# Side-chain changes in a nanobody against a GntR-type protein

The target is an HTH gntR-type domain-containing protein, and the sequence used here may be only part of the full protein. The site is a helical surface formed by two stretches far apart in the sequence, with nonpolar side chains set among glutamates and arginines.

Target sequence: MIEQMRVDRSAPTLRELTLEKLRDAISQGFYRPGDRLIERTLCDQLGVSRTVVREVLRHLETEGLVETVAHSGPIVARLDPEQVQEIYEIRALLESEAARACAQLATPALMKQLREIRKEIEDAFDESDFRRVLAYTERFYEAMFAGGHKLMMHQVVKSLNGRINQLRSVTISSPGRGAESNREMNRLLSAIAKKDGDAAAAASLEHVRRAASIAMAALAEQESDQSA

Starting nanobody (VHH): EVQLVESGGGLVQPGGSLTLSCAASGFTFGPPHWAWYRQAPGKKRELVAGVLNIGWTNYMDSVKGRFTISRDNAKNSVYLQMNSLRAEDTAVYYCAAFGKVFGRPAQTYWGQGTLVTVSS

The two are predicted to dock like this:
């Protein structure tokens, strides 16, 4: 009786594909914080019905990428500095502990995997392929959390991935950031290879703190450019 | 309204030290996030150091280990201790505060700048 409750889904629905597309558009900056999300315009741009658009917007609101403003309707969620700081606090807590555990449990197979992913990120930075930087950065963290046996912590971080990638897309294109990020991540990998949990946690935390500073500076500069 | 007052710039020999300070008034939702920027002649303004309202600090690579940013929330102030100064540190230094004032969205406020010259 219990085994008859499963739902068989072999391919994504139109709703699931639309959700991915709109989430990606927001995270990559095609729709900017504060932009109105007009159903008719989205239907035209995405090629789907109003029912699908409404459902997708409702789902993105639960993810924190969309908010509803009285009399204005749904907008891309604004990047409030307190919320941005709190996202980085969550990252700092979870990623540093995952790095610690990953270092304590590191195997040669894990190290090979992490180095391969790092190579892809470095190549993507060299080519200014920031979409690949984001994709392989997510793979790096997936491998690190799994290697540390911190799968529930990874699920919490994944629930914020839209917001995290939105902030990353702003920061990774900053001049000099690629080389700086590579050095930070090399320190992390060195600590993991040495099985030095405290050093791995510290390296992860330093990386997150630098990312927070860059993201906050980018938000501050966007507001300054919009001021008269 | 929000006002930022900078001080501490001047002429110093290579290897010397300076302390920059900046005090703010007018923020109504707690202390802002602070940063120091600098702009050398003919160059773009660049972020030197930042400190978030929770105390997290970060530095550009070329100043790491030589400069220290700190904040004093009771005085609504930020400081930049600059040690082991080099000729390439010569620039106008600006404090920047990013925060909220009642009735307005978060935005950045800038000081007028203070000149630091490192020359023998």
């Amino acid at each position: 009786m219990i085994e008859q409750m499963r739902v068989d889904r072999s391919a994504p629905t139109l709703r699931e594909l639309t959700l991915e597309k709109l989430r990606d558009a927001i995270s990559q900056g095609f729709y900017r914080p504060g932009d109105r999300l007009i159903e008719r315009t989205l239907c035209d741009q995405l090629g789907v019905s109003r029912t699908v658009v409404r459902e997708v917007l409702r789902h993105l609101e639960t993810e924190g990428l969309v908010e509803t403003v009285a009399h204005s309707g749904p907008i891309v969620a604004r990047l409030d500095p307190e919320q941005v700081q709190e996202i980085y606090e969550i990252r700092a807590l979870l990623e540093s502990e995952a790095a610690r555990a990953c270092a304590q449990l590191a195997t040669p197979a894990l190290m090979k995997q992490l180095r391969e992913i790092r190579k892809e990120i470095e190549d993507a930075f060299d080519e200014s392929d920031f979409r690949r930087v984001l994709a392989y950065t997510e793979r790096f963290y997936e491998a690190m959390f799994a290697g540390g046996h911190k799968l529930m912590m990874h699920q919490v971080v994944k629930s914020l991935n839209g917001r995290i990638n939105q902030l990353r897309s702003v920061t990774i294109s900053s001049p000099g950031r690629g080389a700086e990020s590579n050095r930070e991540m090399n320190r992390l990998l060195s600590a993991i290879a040495k099985k030095d949990g405290d050093a791995a946690a510290a390296a992860s935390l330093e990386h997150v703190r630098r990312a927070a500073s860059i993201a906050m500076a980018a938000l501050a500069e966007q507001e300054s450019d919009q001021s008269a | 309204e929000v006002q930022l007052v900078e001080s501490g710039g001047g002429l110093v020999q290579p290897g010397g030290s300076l302390t920059l300070s900046c005090a703010a008034s007018g923020f109504t939702f707690g202390p802002p996030h602070w940063a120091w920027y600098r702009q050398a002649p003919g160059k773009k303004r660049e972020l030197v150091a930042g400190v978030l309202n929770i105390g997290w600090t970060n530095y550009m690579d070329s100043v790491k280990g030589r400069f220290t940013i700190s904040r004093d929330n009771a005085k609504n102030s930020v400081y930049l201790q600059m040690n082991s100064l080099r000729a390439e540190d010569t620039a106008v230094y600006y404090c920047a505060a990013f925060g909220k004032v009642f009735g307005r969205p978060a935005q950045t406020y800038w000081g007028q700048g203070t000149l630091v010259t490192v020359s023998s």

None of these binders was made or tested, so every structure and outcome is computed rather than measured. Residues are numbered sequentially along each chain, without an antibody numbering scheme.

In the starting model, the binder's CDR2 lay across both stretches, with I54 against target Q85 and E89, N53 hydrogen-bonded to target Q85, and W56 reaching from target Y88 to A212. Binder H33, L52 and F98 gathered around target M216, and the framework added polar contacts. Each round was built on the best design so far, the incumbent, and compared with it.

## Round 1: W56F

Once W56F was in the sequence, predicted affinity was lower. The CDR2 tryptophan had rested against target Y88, E89, A92, R209 and A212, whereas the phenylalanine variant could not be placed with confidence. Phenylalanine is still aromatic, but its single ring may have been too small to span both stretches of the site.

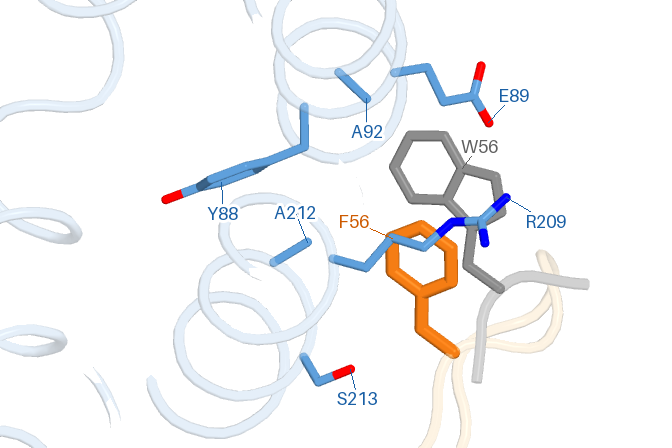
W56F, with the old side chain in gray, the new one in orange, and target residues including Y88, E89, R209 and A212 in blue. Here and below, any dashes link polar atoms that lie close in one sampled model; the text counts only contacts that most of the models share.

## Round 2: F98S

After F98S, the modelled interface was plausibly less stable. In CDR3, F98 had covered a nonpolar patch made of target P81, M216, L219 and A220. The serine variant gave no reliable pose, but a short polar side chain would presumably leave much of that patch uncovered.

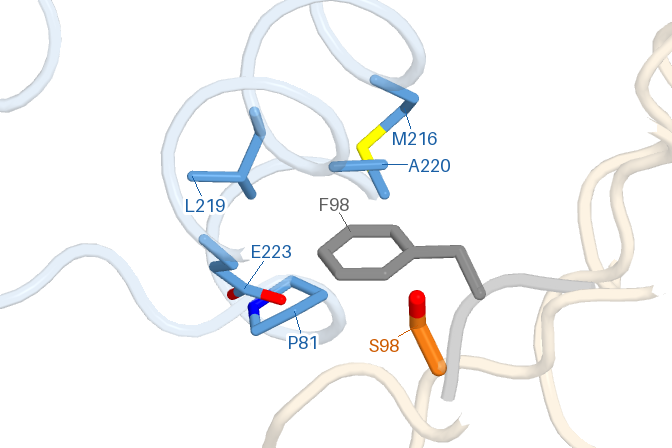
F98S beside target P81, M216, L219, A220 and E223.

## Round 3: H33V and N58M

Together, H33V and N58M seemed to leave predicted affinity lower. H33 in CDR1 had touched target Q85 and M216. N58 in CDR2 had lain against target R209, R210 and S213 and hydrogen-bonded to the R209 backbone.

The double mutant's position was uncertain. It gave up a flat ring at one position and an amide at the other, and this round could not separate their effects.

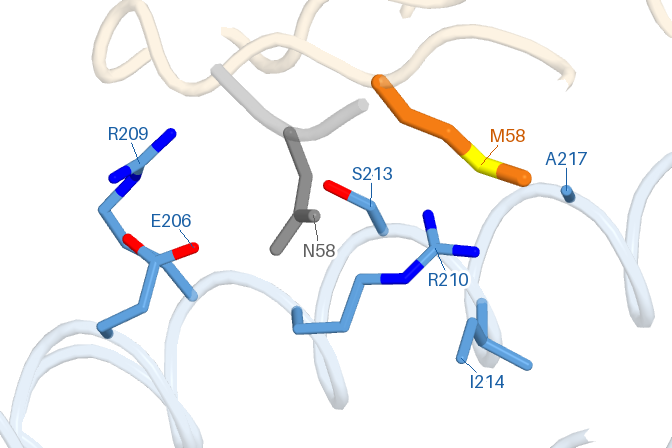
N58M with nearby target residues, including R209, R210, S213 and I214.

## Round 4: F98M

F98M was expected to weaken the complex. No dependable model showed whether methionine could take over the ring's contacts with target P81, M216, L219 and A220. Read alongside serine, the result suggested that hydrophobicity alone was insufficient, and that the patch preferred a broad, rigid face to a flexible chain.

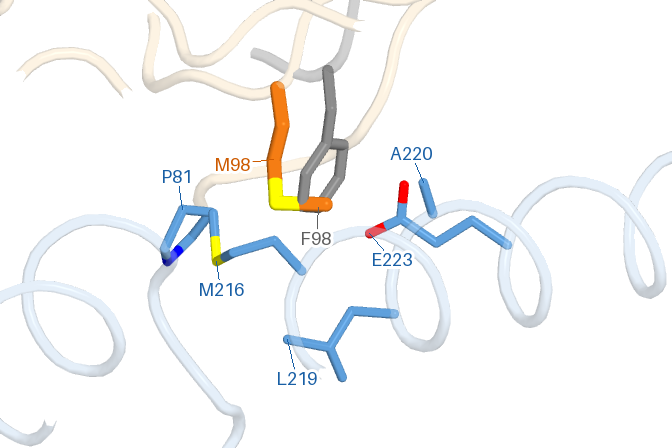
F98M among target P81, M216, L219, A220 and E223.

## Round 5: W56I

For the binder in complex with the target, W56I was computed to be an affinity-reducing change. The tryptophan's packing, from target Y88 across to R209 and A212, had no trustworthy counterpart in the variant. Isoleucine is nonpolar but compact and branched, and probably lacked the reach of the indole.

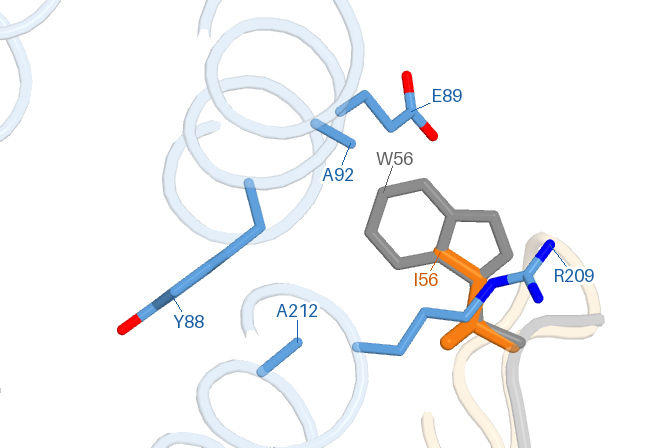
W56I beside target Y88, E89, A92, R209 and A212.

## Round 6: W56D

W56D in the binder was expected to lower affinity for the target. Because the tryptophan had lain against target R209, an aspartate might in principle have formed a salt bridge, but no convincing pose emerged. The mutation removed most of the packing surface and may also have put a negative charge near target E89.

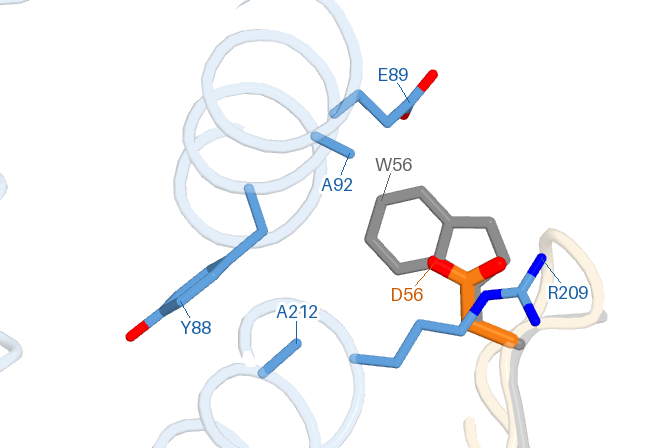
W56D laid onto the earlier design's pose, with target Y88, E89, A92, R209 and A212.

## Round 7: W56Q

With W56Q in the sequence, computed affinity fell. Glutamine is longer than aspartate, uncharged, and able to donate a hydrogen bond as tryptophan can. Its contacts remained unresolved, but an amide was apparently no substitute for a large ring against target Y88, A92 and A212.

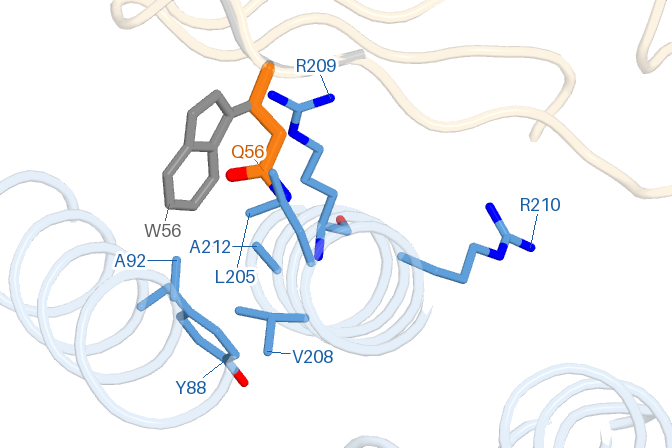
W56Q laid onto the earlier design's pose, near target Y88, A92, V208, R209 and A212.

## Round 8: H33G

The predicted interface after H33G was plausibly less stable. Glycine removed the side chain that had met target Q85 and M216, and the variant had no well-defined placement. Lost packing, a more flexible CDR1, or both could have been responsible.

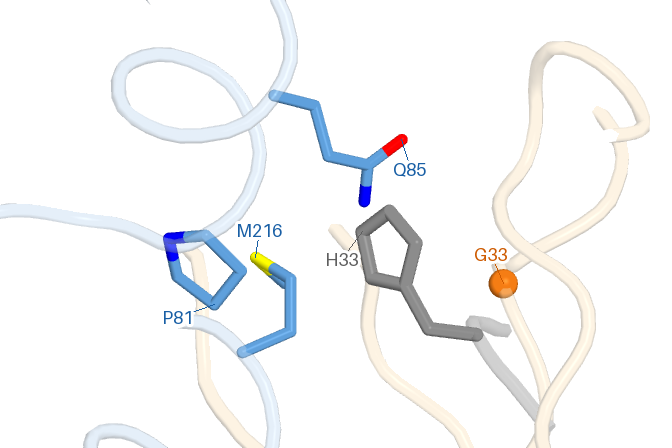
H33G with target P81, Q85 and M216.

## Round 9: I54L

It appeared that I54L left predicted affinity lower. The CDR2 isoleucine had nestled against target Q85 and E89, and the leucine variant could not be positioned reliably. Since the two residues are isomers, the likely issue was shape: branching next to the backbone may have suited either this surface or the loop's conformation.

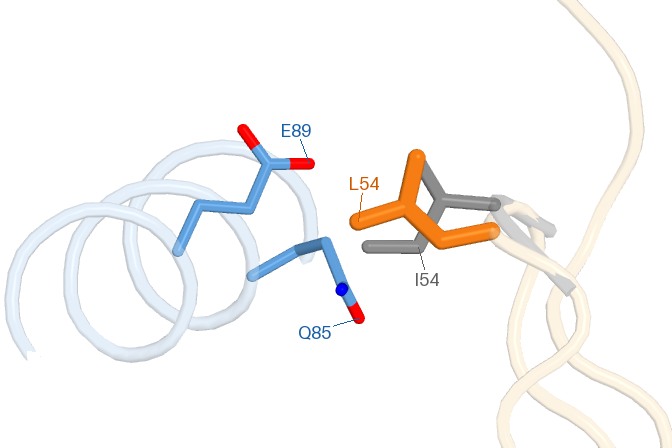
I54L beside target Q85 and E89.

## Round 10: N58V

N58V was expected to leave the strength of the complex about unchanged, and it was not carried forward. Valine kept the packing against target R210 and S213 but lost contact with R209, including the backbone hydrogen bond. Binder K64 also came near the like charge of target R210. That these changes were tolerated suggested the asparagine's hydrogen bond was dispensable.

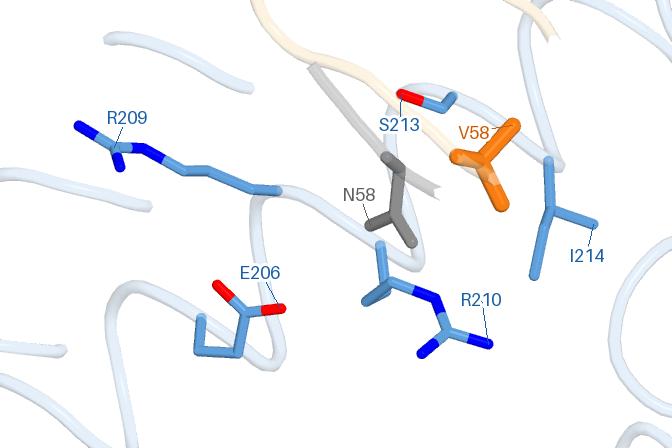
N58V among target E206, R209, R210, S213 and I214.

## Round 11: W56Y

In the modelled complex, W56Y was an affinity-reducing change, so the starting design remained the incumbent. Tyrosine yielded no secure pose to compare with the tryptophan's contacts around target Y88 and R209. As phenylalanine had also fallen short, the size and outline of the fused rings probably mattered beyond aromaticity itself.

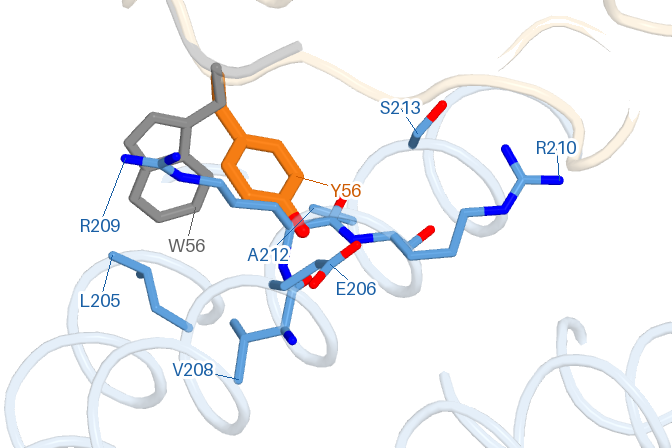
W56Y laid onto the earlier design's pose, near target L205, V208, R209 and A212.

## Round 12: H33F

H33F in the binder was expected to raise affinity, and this variant became the incumbent. Where histidine had touched target Q85 and M216, phenylalanine lay against M216, A217 and A220. Methionine and alanines offer a nonpolar surface that plausibly suited a phenyl ring better than a polar imidazole. Glycine and valine would have covered less of it.

The whole binder also shifted. Its P32 reached target P81 and E82, and its framework Y37 met target E221. Binder N58 lost its hydrogen bond to the target R209 backbone and its packing against R210, while binder D61 lost its salt bridge to target R183. The benefit may therefore have reflected the new seating as well as the ring.

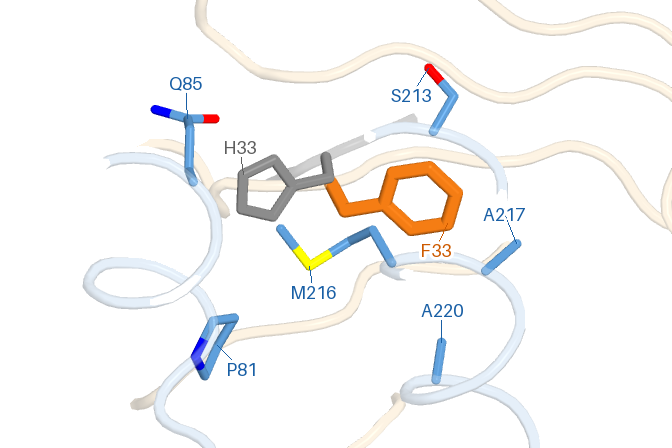
H33F with target residues including Q85, M216, A217 and A220.

## Round 13: P32I and Q107R

Once P32I and Q107R were added, predicted affinity was higher, and both joined H33F in the incumbent. In CDR1, isoleucine kept the proline's contacts with target P81 and E82 and extended to Q85. In CDR3, glutamine had only grazed target E223, whereas arginine formed a salt bridge with target D225. Neighbouring binder T108 gained contact with target S224.

Fuller packing and a positive charge beside an acidic stretch were both reasonable explanations. Neither mutation was tried alone, so the credit could not be divided.

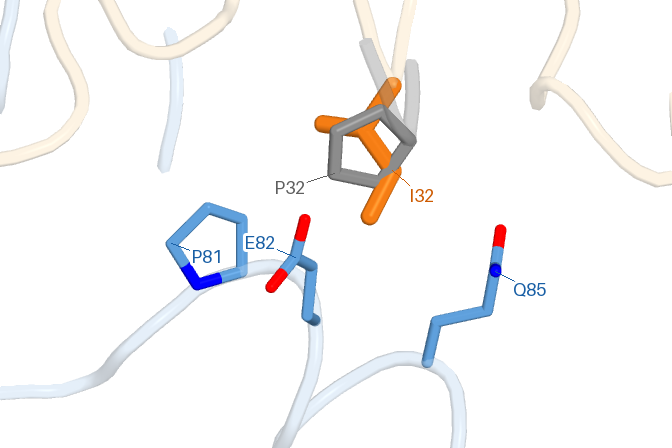
P32I beside target P81, E82 and Q85.

## Round 14: I54Y

After I54Y, the modelled interface was plausibly far less stable, and the incumbent kept its isoleucine. Tyrosine still touched target E89 but no longer Q85, and the hydrogen bond from binder N53 to target Q85 disappeared too. The bulky ring seemed to disturb the fit of CDR2 around that glutamine. Together with leucine, it pointed to a narrow shape requirement.

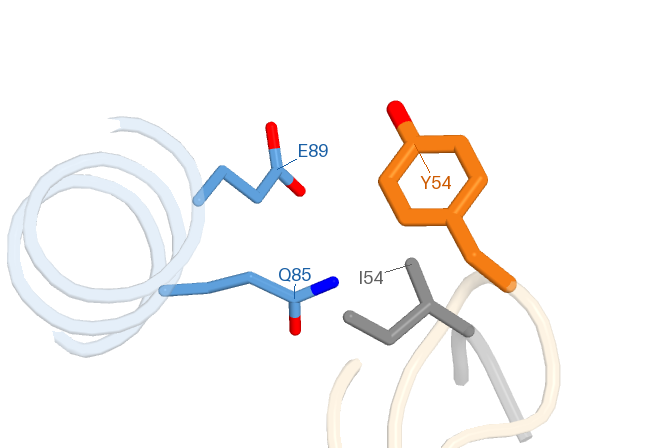
I54Y with target Q85 and E89.

## Round 15: A106Y

It seemed that A106Y left predicted affinity higher, and the mutation was kept. The CDR3 alanine had reached only target P81. Tyrosine lay against both P81 and E82 and hydrogen-bonded to E82. Aromatic rings often sit well on proline, and a phenolic hydroxyl is a good partner for a carboxylate, so tyrosine probably suited both residues at once.

Elsewhere, binder N58 gained contact with target I214 and lost a hydrogen bond it had by then formed with target R210. Binder K100 lost its salt bridge to target D80, and binder K64 approached the like charge of target R183. The gains apparently outweighed these costs.

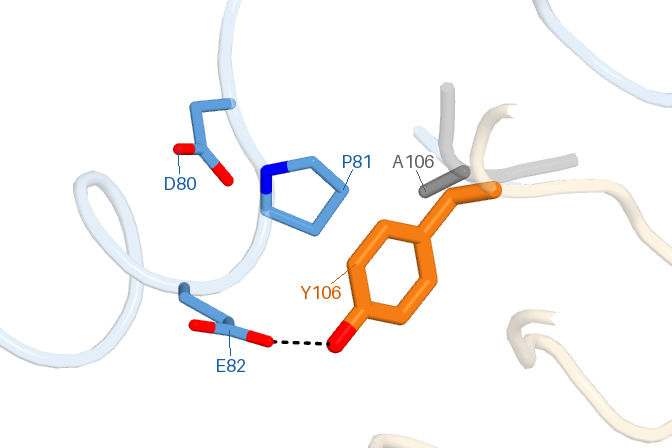
A106Y beside target D80, P81 and E82.

## The design with P32I, H33F, A106Y and Q107R

The best design overall carried these four mutations. It was predicted to bind far better than the start, and its interface was modelled with confidence.

Final sequence: EVQLVESGGGLVQPGGSLTLSCAASGFTFGPIFWAWYRQAPGKKRELVAGVLNIGWTNYMDSVKGRFTISRDNAKNSVYLQMNSLRAEDTAVYYCAAFGKVFGRPYRTYWGQGTLVTVSS

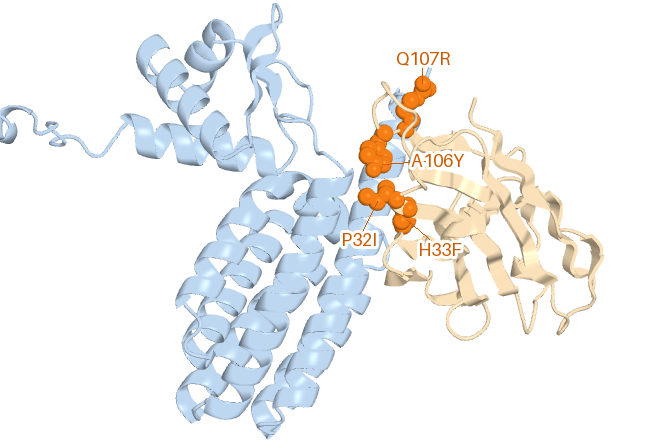
The whole final complex, with the target in pale blue, the binder in pale orange, and the side chains changed by P32I, H33F, A106Y and Q107R as orange spheres.

## What this target wants from a binder

The predictions favored aromatic side chains over the nonpolar parts of the helices. Binder W56 spanned target Y88, E89, R209 and A212, and every replacement tried, whether aromatic, aliphatic, polar or acidic, fared worse. Phenylalanine was preferred at binder positions 33 and 98, which together covered target P81, M216, A217, L219 and A220.

Around that core, the models favored isoleucine at binder position 54, with neighbouring N53 hydrogen-bonded to target Q85, and tyrosine at 106 against target P81 and E82. Binder I32 and R107 were favored as a pair, although the arginine's salt bridge was not among the final model's contacts. Binder position 58 accepted either asparagine or valine.

The predictions argued against shrinking binder W56 or F98, removing the ring at position 33, or putting leucine or especially tyrosine at 54. Individual salt bridges came and went as the design improved, which suggested that preserving any one of them mattered less than close, well-shaped packing.